# Fitting a nanobody to a Fictibacillus protein

The target was a protein from the bacterium Fictibacillus, annotated as a group-specific protein, and the sequence used may represent just one domain of it. The binding site was a mostly helical patch where aromatic and other nonpolar side chains lay among polar ones.

Target sequence: MKPSNIENYLDYLSSKGIRFEDGQVQFFLFGKHYCDASDVQVECAIEWMLKHQFGFDPSYFIELLKRLKEENAVSKKEAYHLFNRITSQSKKHA

Starting nanobody, 114 residues: QVQLVESGGGLVQAGGSLRLSCAASGSVSSSSVMGWYRQAPGKQRELVAAIDSGGNAIYADSVKGRFTLSRDNAKNTVYLQMNSLKPEDTAVYYCNVYQRTQYWGQGTQVTVSS

Here is the predicted structure of the unmutated complex.
Amino acid sequence: MKPSNIENYLDYLSSKGIRFEDGQVQFFLFGKHYCDASDVQVECAIEWMLKHQFGFDPSYFIELLKRLKEENAVSKKEAYHLFNRITSQSKKHA
Amino acid sequence: QVQLVESGGGLVQAGGSLRLSCAASGSVSSSSVMGWYRQAPGKQRELVAAIDSGGNAIYADSVKGRFTLSRDNAKNTVYLQMNSLKPEDTAVYYCNVYQRTQYWGQGTQVTVSS
């Protein structure tokens, strides 16, 4: 069994002291499958979730993936540009 | 291998409630994601709700506030409580387990009459 790019990314996060339980890892893989997302899109969503929700937030993660697919944001730059827009809008309405 | 047994479907009037159950057996991972999809005639199968092993659930927008998904890890069973049912909820409901791949039940019919 070979690790996915997502599993390699999660190993990298673990080396920085950020670990997810097995169930959370499976949820990220479920989200990739359900949203038909690329590894880059999933990794960007995980990073943004950690930064702005300070931990595992499955509803937020899935929403980010759905927005990436709706807007056809496929690169890291495009993803972060979209996420910045979403986060600014949420703060204005919160 | 994972086997899924669904129950609880049926006919109910709009505004009513149903509770679906799905028991998973076989090689069920303690880290699996379990949930429900539904498919109405002529439509694509869509996610209704999914729950991780820690009890964190997500819901389709169309069912938020009306449906509640819960999980009993000791029994490998998920329950979908469906309240305030609408005719638009009429569909075959399929239990799903995701653990690197998907496993599906045979489906249970839910029919909501007006």
């Amino acid at each position: 069994m070979k690790p996915s790019n997502i599993e390699n990314y999660l190993d990298y996060l673990s080396s920085k002291g950020i670990r997810f339980e097995d169930g959370q890892v499976q949820f990220f893989l479920f989200g990739k499958h359900y949203c038909d997302a690329s590894d880059v899109q999933v990794e960007c969503a995980i990073e943004w979730m950690l930064k702005h929700q300070f931990g595992f937030d499955p509803s937020y993660f899935i929403e980010l993936l759905k927005r990436l697919k709706e807007e056809n944001a496929v690169s890291k730059k495009e993803a972060y540009h979209l996420f910045n827009r979403i986060t600014s809008q949420s703060k204005k309405h919160a | 291998q994972v086997q899924l047994v669904e129950s609880g479907g049926g006919l109910v009037q709009a505004g009513g409630s149903l509770r679906l159950s799905c028991a998973a057996s076989g090689s069920v991972s303690s880290s699996s994601v379990m949930g429900w999809y539904r498919q109405a005639p002529g439509k694509q199968r869509e996610l209704v709700a999914a729950i991780d092993s820690g009890g964190n659930a997500i819901y389709a927008d169309s069912v938020k506030g009306r449906f509640t998904l819960s999980r009993d890890n000791a029994k490998n069973t998920v329950y979908l409580q469906m309240n305030s049912l609408k005719p638009e909820d009429t569909a075959v409901y399929y239990c799903n387990v995701y653990q690197r791949t998907q496993y599906w039940g045979q489906g249970t019919q839910v029919t909501v009459s007006s």

Residues are numbered sequentially along each chain, without an antibody numbering scheme. One stretch of the target site included D22, Q26, F27, L29, F30, H33 and Y34, and another included P58, S59 and I62. The nanobody met them with its three binding loops, CDR1 to CDR3, and part of its framework.

In each round, a script made one replacement in the working design, meaning the best design up to that point. All structures and all changes in binding came from computation, and none was measured.

## The CDR2 and CDR3 contacts

Round 1 tried I58V in CDR2, where the isoleucine rested against target residues F27, P58, S59 and I62. The replacement was predicted to make the binder inferior to the working design, and it was dropped. Of those four partners, valine reached only F27. It is just one carbon smaller, but that carbon probably helped span the two stretches of the site.

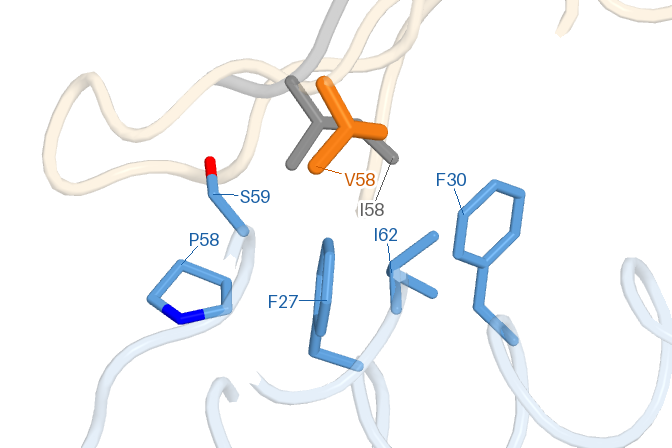
Binder replacement I58V, with the old side chain in gray, the new one in orange, and target F27, F30, P58, S59 and I62 in blue. The close-ups each come from a single predicted structure, whose polar contacts are dashed; the text counts only contacts that most of the models share.

Round 2 made Y98L in CDR3, replacing a tyrosine that lay against target L29, F30 and H33. Its computed effect was to weaken binding, so tyrosine stayed. The nanobody adopted a different pose, with the leucine meeting target F27 and F56. A branched side chain, though hydrophobic, apparently could not hold the original arrangement as a flat ring did.

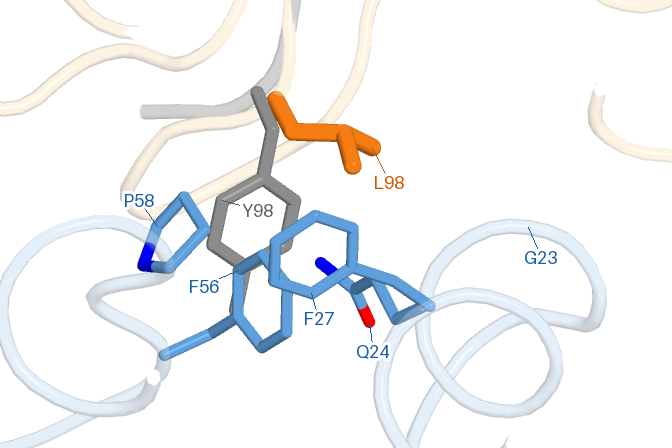
Y98L near target G23, Q24, F27, F56 and P58, with the old binder laid onto the new pose.

Round 3 tested R100Y, also in CDR3, where the arginine had a backbone hydrogen bond with target Q26. With tyrosine in place, the modelled binder underperformed the working design and was set aside. The new residue only grazed Q26, and the hydrogen bond was gone. The bulky ring may have shifted the loop away from the geometry that bond needed.

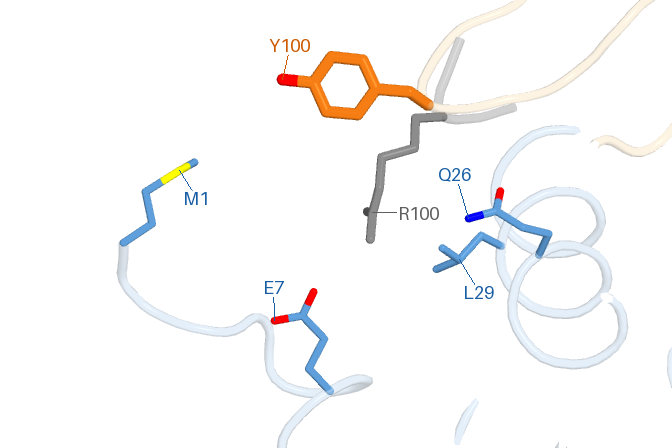
R100Y with target M1, E7, Q26 and L29.

Round 4 introduced N56I in CDR2, where the asparagine touched target P58. Recognition of the target was expected to continue about unaltered, and the replacement was not kept. Isoleucine touched the same proline, suggesting that extra hydrophobicity had little to offer here.

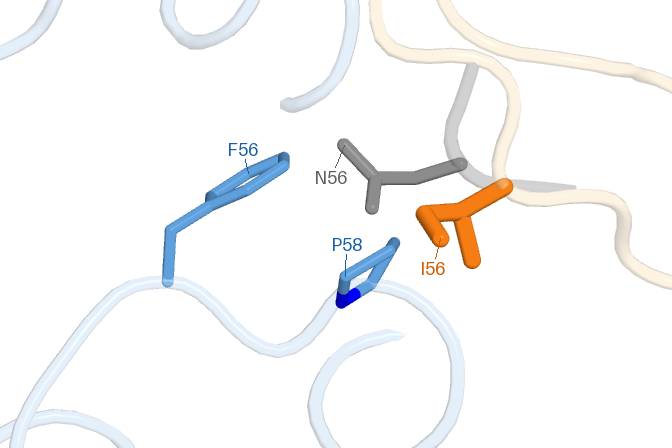
N56I beside target F56 and P58.

Round 5 tried Y98P, replacing the CDR3 ring that contacted target L29, F30 and H33. The prediction was that this weakened binding greatly, and it was discarded. No reliable pose emerged, so there were no new contacts to interpret. Proline removes the aromatic surface and restricts the backbone, and either effect could have contributed.

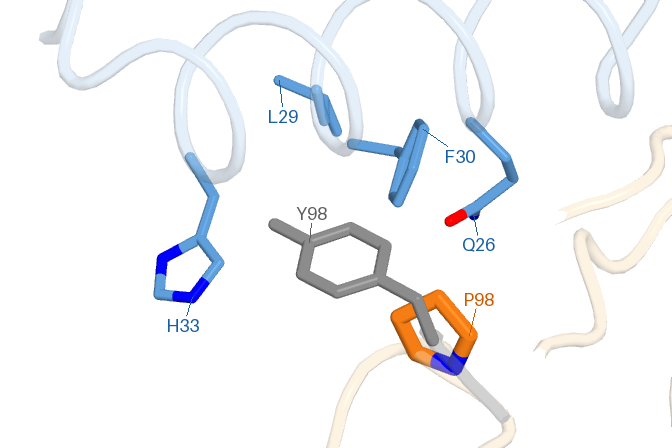
Y98P with target Q26, L29, F30 and H33.

Round 6 made Y98F at the same tyrosine, still lying against target L29, F30 and H33. Computed binding went up, and Y98F entered the working design. Phenylalanine kept all three partners, so the contacts alone did not explain the gain. It lacks only tyrosine's hydroxyl, and one plausible reading is that it preserved the ring's fit while avoiding the cost of drawing a polar group out of water.

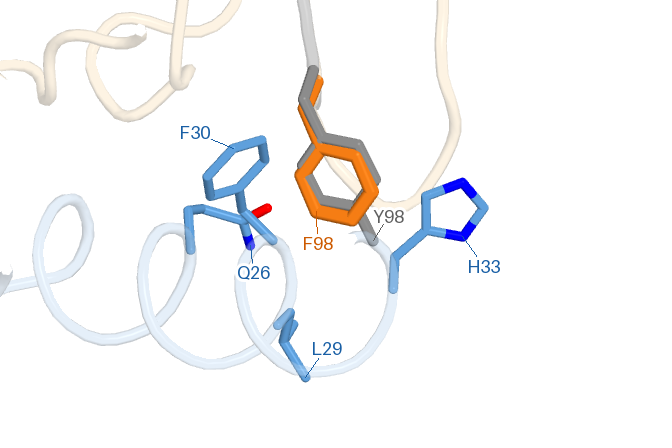
Y98F with target Q26, L29, F30 and H33.

## Around the target helix from D22 to Y34

Round 7 tested A50V in CDR2, where the alanine's methyl group met target F30. The resulting binder was predicted to be on par with the working design, so alanine stayed. Valine also met F30, but the binder's framework residue L47 lost its contact with that ring. The added bulk may simply have traded one contact for another.

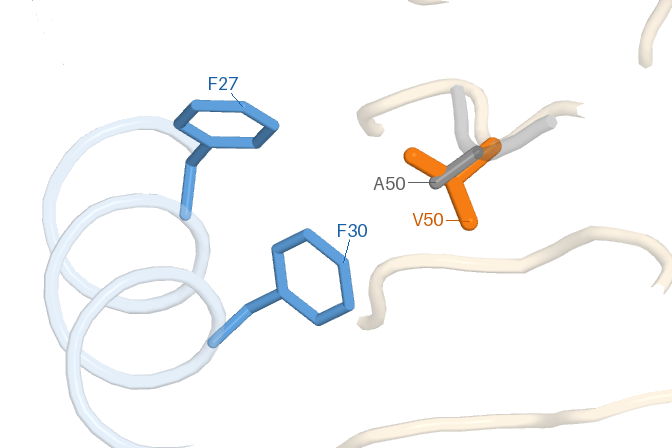
A50V beside target F27 and F30.

Round 8 introduced R100G in CDR3. In the current working design, the arginine formed a salt bridge with target E7 as well as the backbone hydrogen bond with target Q26. The modelled effect was to strengthen binding, and R100G was carried forward.

Glycine gave up the salt bridge but kept the hydrogen bond. Elsewhere, binder Y37 gained a contact with target Y34, while binder N56 left target P58. Together with the tyrosine trial at this position, this suggested that the backbone bond mattered more than the side chain, and that glycine's flexibility may have let the loop settle more comfortably.

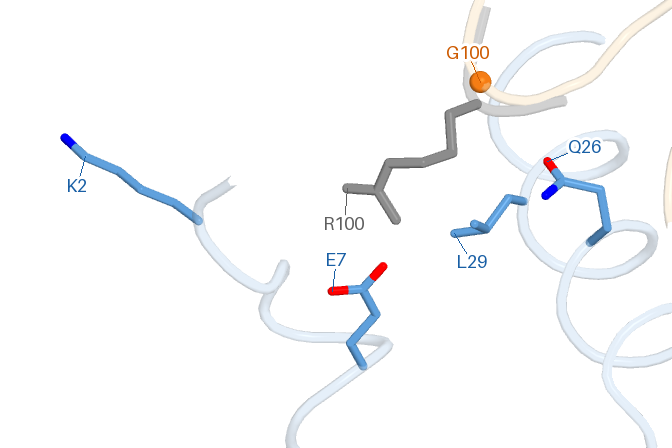
R100G with target K2, E7, Q26 and L29.

Round 9 made S31A in CDR1, where the serine sat against target D22. With alanine in place, the binder roughly matched the working design in predicted binding, and serine was retained. Alanine still touched D22, while binder N56 regained target P58 and binder Y37 lost target Y34. The serine hydroxyl seemed to contribute little.

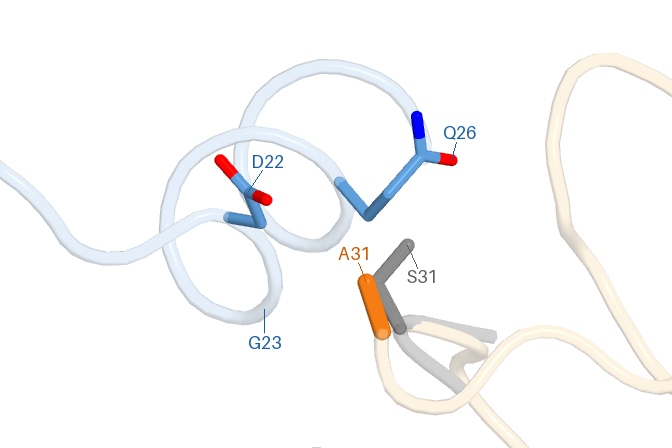
S31A near target D22, G23 and Q26.

Round 10 tried F98S in CDR3, where the phenylalanine by then contacted target Q26, L29, F30 and H33. Recognition was expected to deteriorate sharply, and the replacement was rejected. Serine found no stable partner on the target, although binder N56 again reached target P58. A small polar side chain presumably left bare the broad surface that the ring had covered.

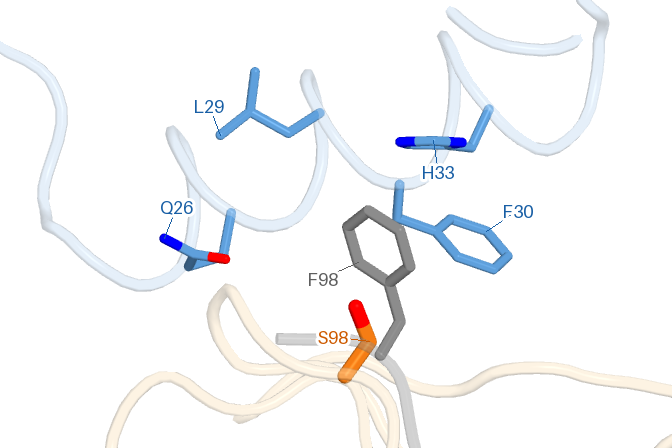
F98S with target Q26, L29, F30 and H33.

Round 11 tested Q102E in CDR3, where the glutamine lay against target H33 and hydrogen-bonded to it. The prediction was that this strengthened binding, and Q102E joined the working design. Glutamate made the same kinds of contact. It has nearly the shape of glutamine but carries a negative charge, which may have made it a better partner for the histidine, especially if that ring was protonated.

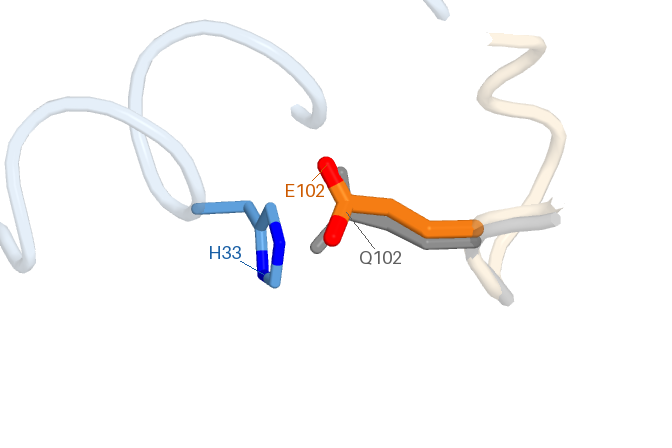
Q102E beside target H33.

## The surface around target F27

Round 12 introduced I58E at the CDR2 isoleucine that spanned target F27, P58, S59 and I62. Computed binding fell far below that of the working design, so isoleucine stayed. Glutamate formed a hydrogen bond with S59 and still touched I62, but lost F27 and P58. The new bond probably could not repay the lost packing and the cost of placing a charge among nonpolar groups.

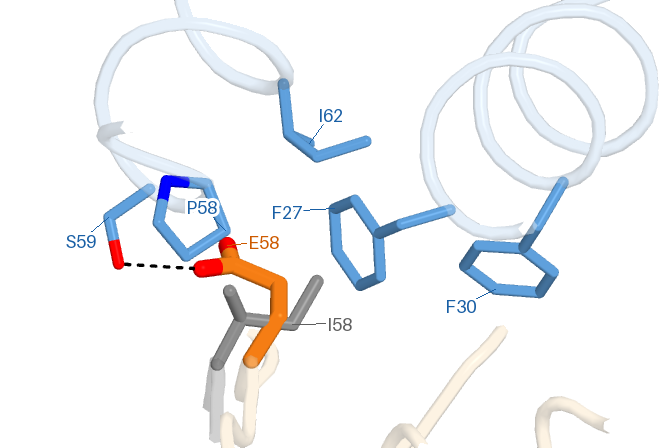
I58E with target F27, F30, P58, S59 and I62.

Round 13 made V33L in CDR1, where the valine nestled against target Q26, F27 and F30. This was predicted to make the binder far inferior to the working design, and it was dropped. Leucine reached the same three residues, but binder A50 lost its contact with target F30. The longer side chain may have crowded a tight space and propped the surfaces apart, although the contact changes were modest for so large an effect.

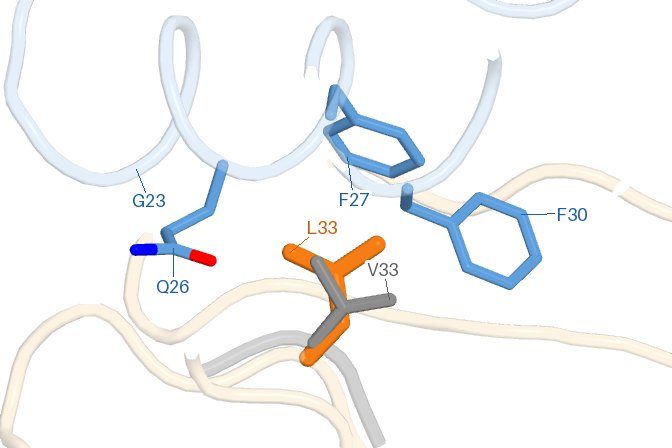
V33L with target G23, Q26, F27 and F30.

## Beside target H33 and G23

Round 14 tried E102T, replacing the CDR3 glutamate that touched and hydrogen-bonded to target H33. Its computed effect was to weaken binding, so glutamate remained. Threonine made only glancing contact with the histidine. It can form hydrogen bonds too, but was probably too short to reach as glutamine and glutamate had.

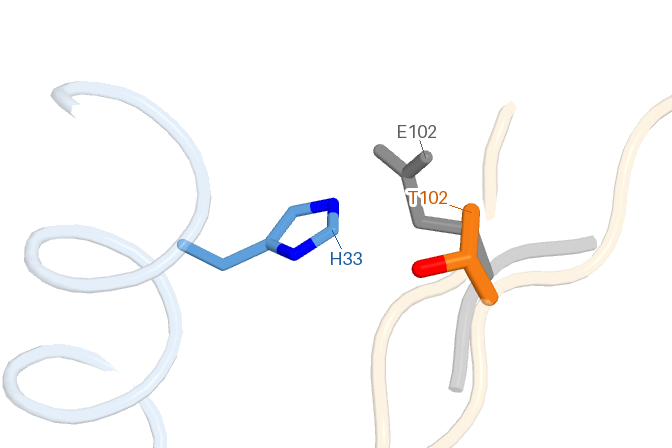
E102T beside target H33.

Round 15 tested S53T in CDR2, where the serine just brushed target G23. With threonine in place, the modelled binder underperformed the working design and was not kept. The new residue had no consistent target contact, and its binder neighbor D52 lost contact with target F27. The extra methyl group may have disturbed the local shape of the loop.

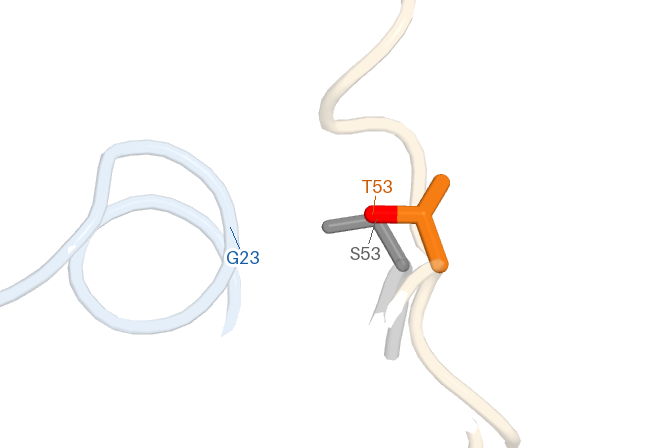
S53T near target G23.

Round 16 made S53Y at the same serine, with its light touch on target G23. Recognition was expected to deteriorate, and serine stayed. Tyrosine likewise found no lasting partner, and binder D52 again parted from target F27. Two quite different larger residues had produced the same loss, suggesting that this part of CDR2 needed a small side chain.

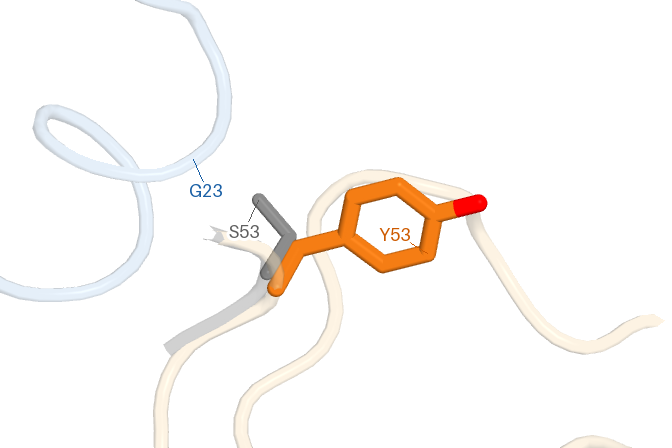
S53Y near target G23.

## The whole interface

The best design overall carried Y98F/R100G/Q102E, all in CDR3. It was predicted to bind far better than the starting nanobody, and its interface was modelled with confidence.

Final sequence: QVQLVESGGGLVQAGGSLRLSCAASGSVSSSSVMGWYRQAPGKQRELVAAIDSGGNAIYADSVKGRFTLSRDNAKNTVYLQMNSLKPEDTAVYYCNVFQGTEYWGQGTQVTVSS

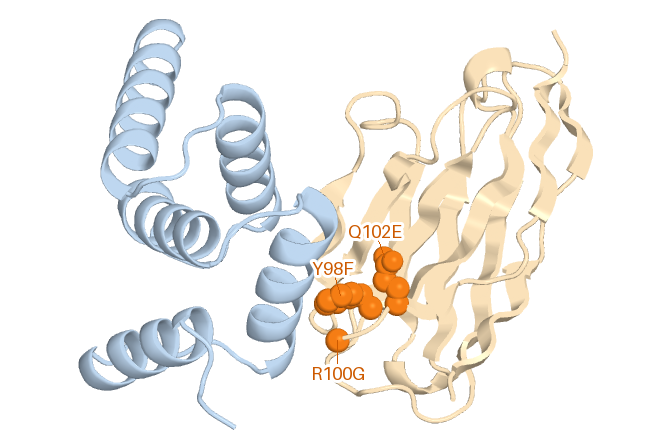
The final complex, with the target in pale blue, the binder in pale orange, and side chains that differ from the start as orange spheres.

The predictions favored a binder with closely fitted nonpolar side chains over target F27, L29 and F30. Binder position 98 needed an aromatic ring, with phenylalanine preferred to tyrosine. Isoleucine at 58 linked target F27 to P58, S59 and I62, and valine suited 33 much better than leucine did. Binder A50 and D52 added contacts, as did framework Y37 and L47 at target Y34, though the last three were never varied.

Around that core, the predictions favored glycine at binder position 100, a small serine at 53, and glutamate at 102, long enough to hydrogen-bond to target H33. The backbone bond from position 100 was not among the final model's contacts, so glycine's benefit may have lain more in loop shape. The replacements tried at binder positions 31, 50 and 56 made little predicted difference. The changes to avoid were removing the aromatic ring at 98, shortening or charging 58, enlarging 33 or 53, placing tyrosine at 100, and shortening 102.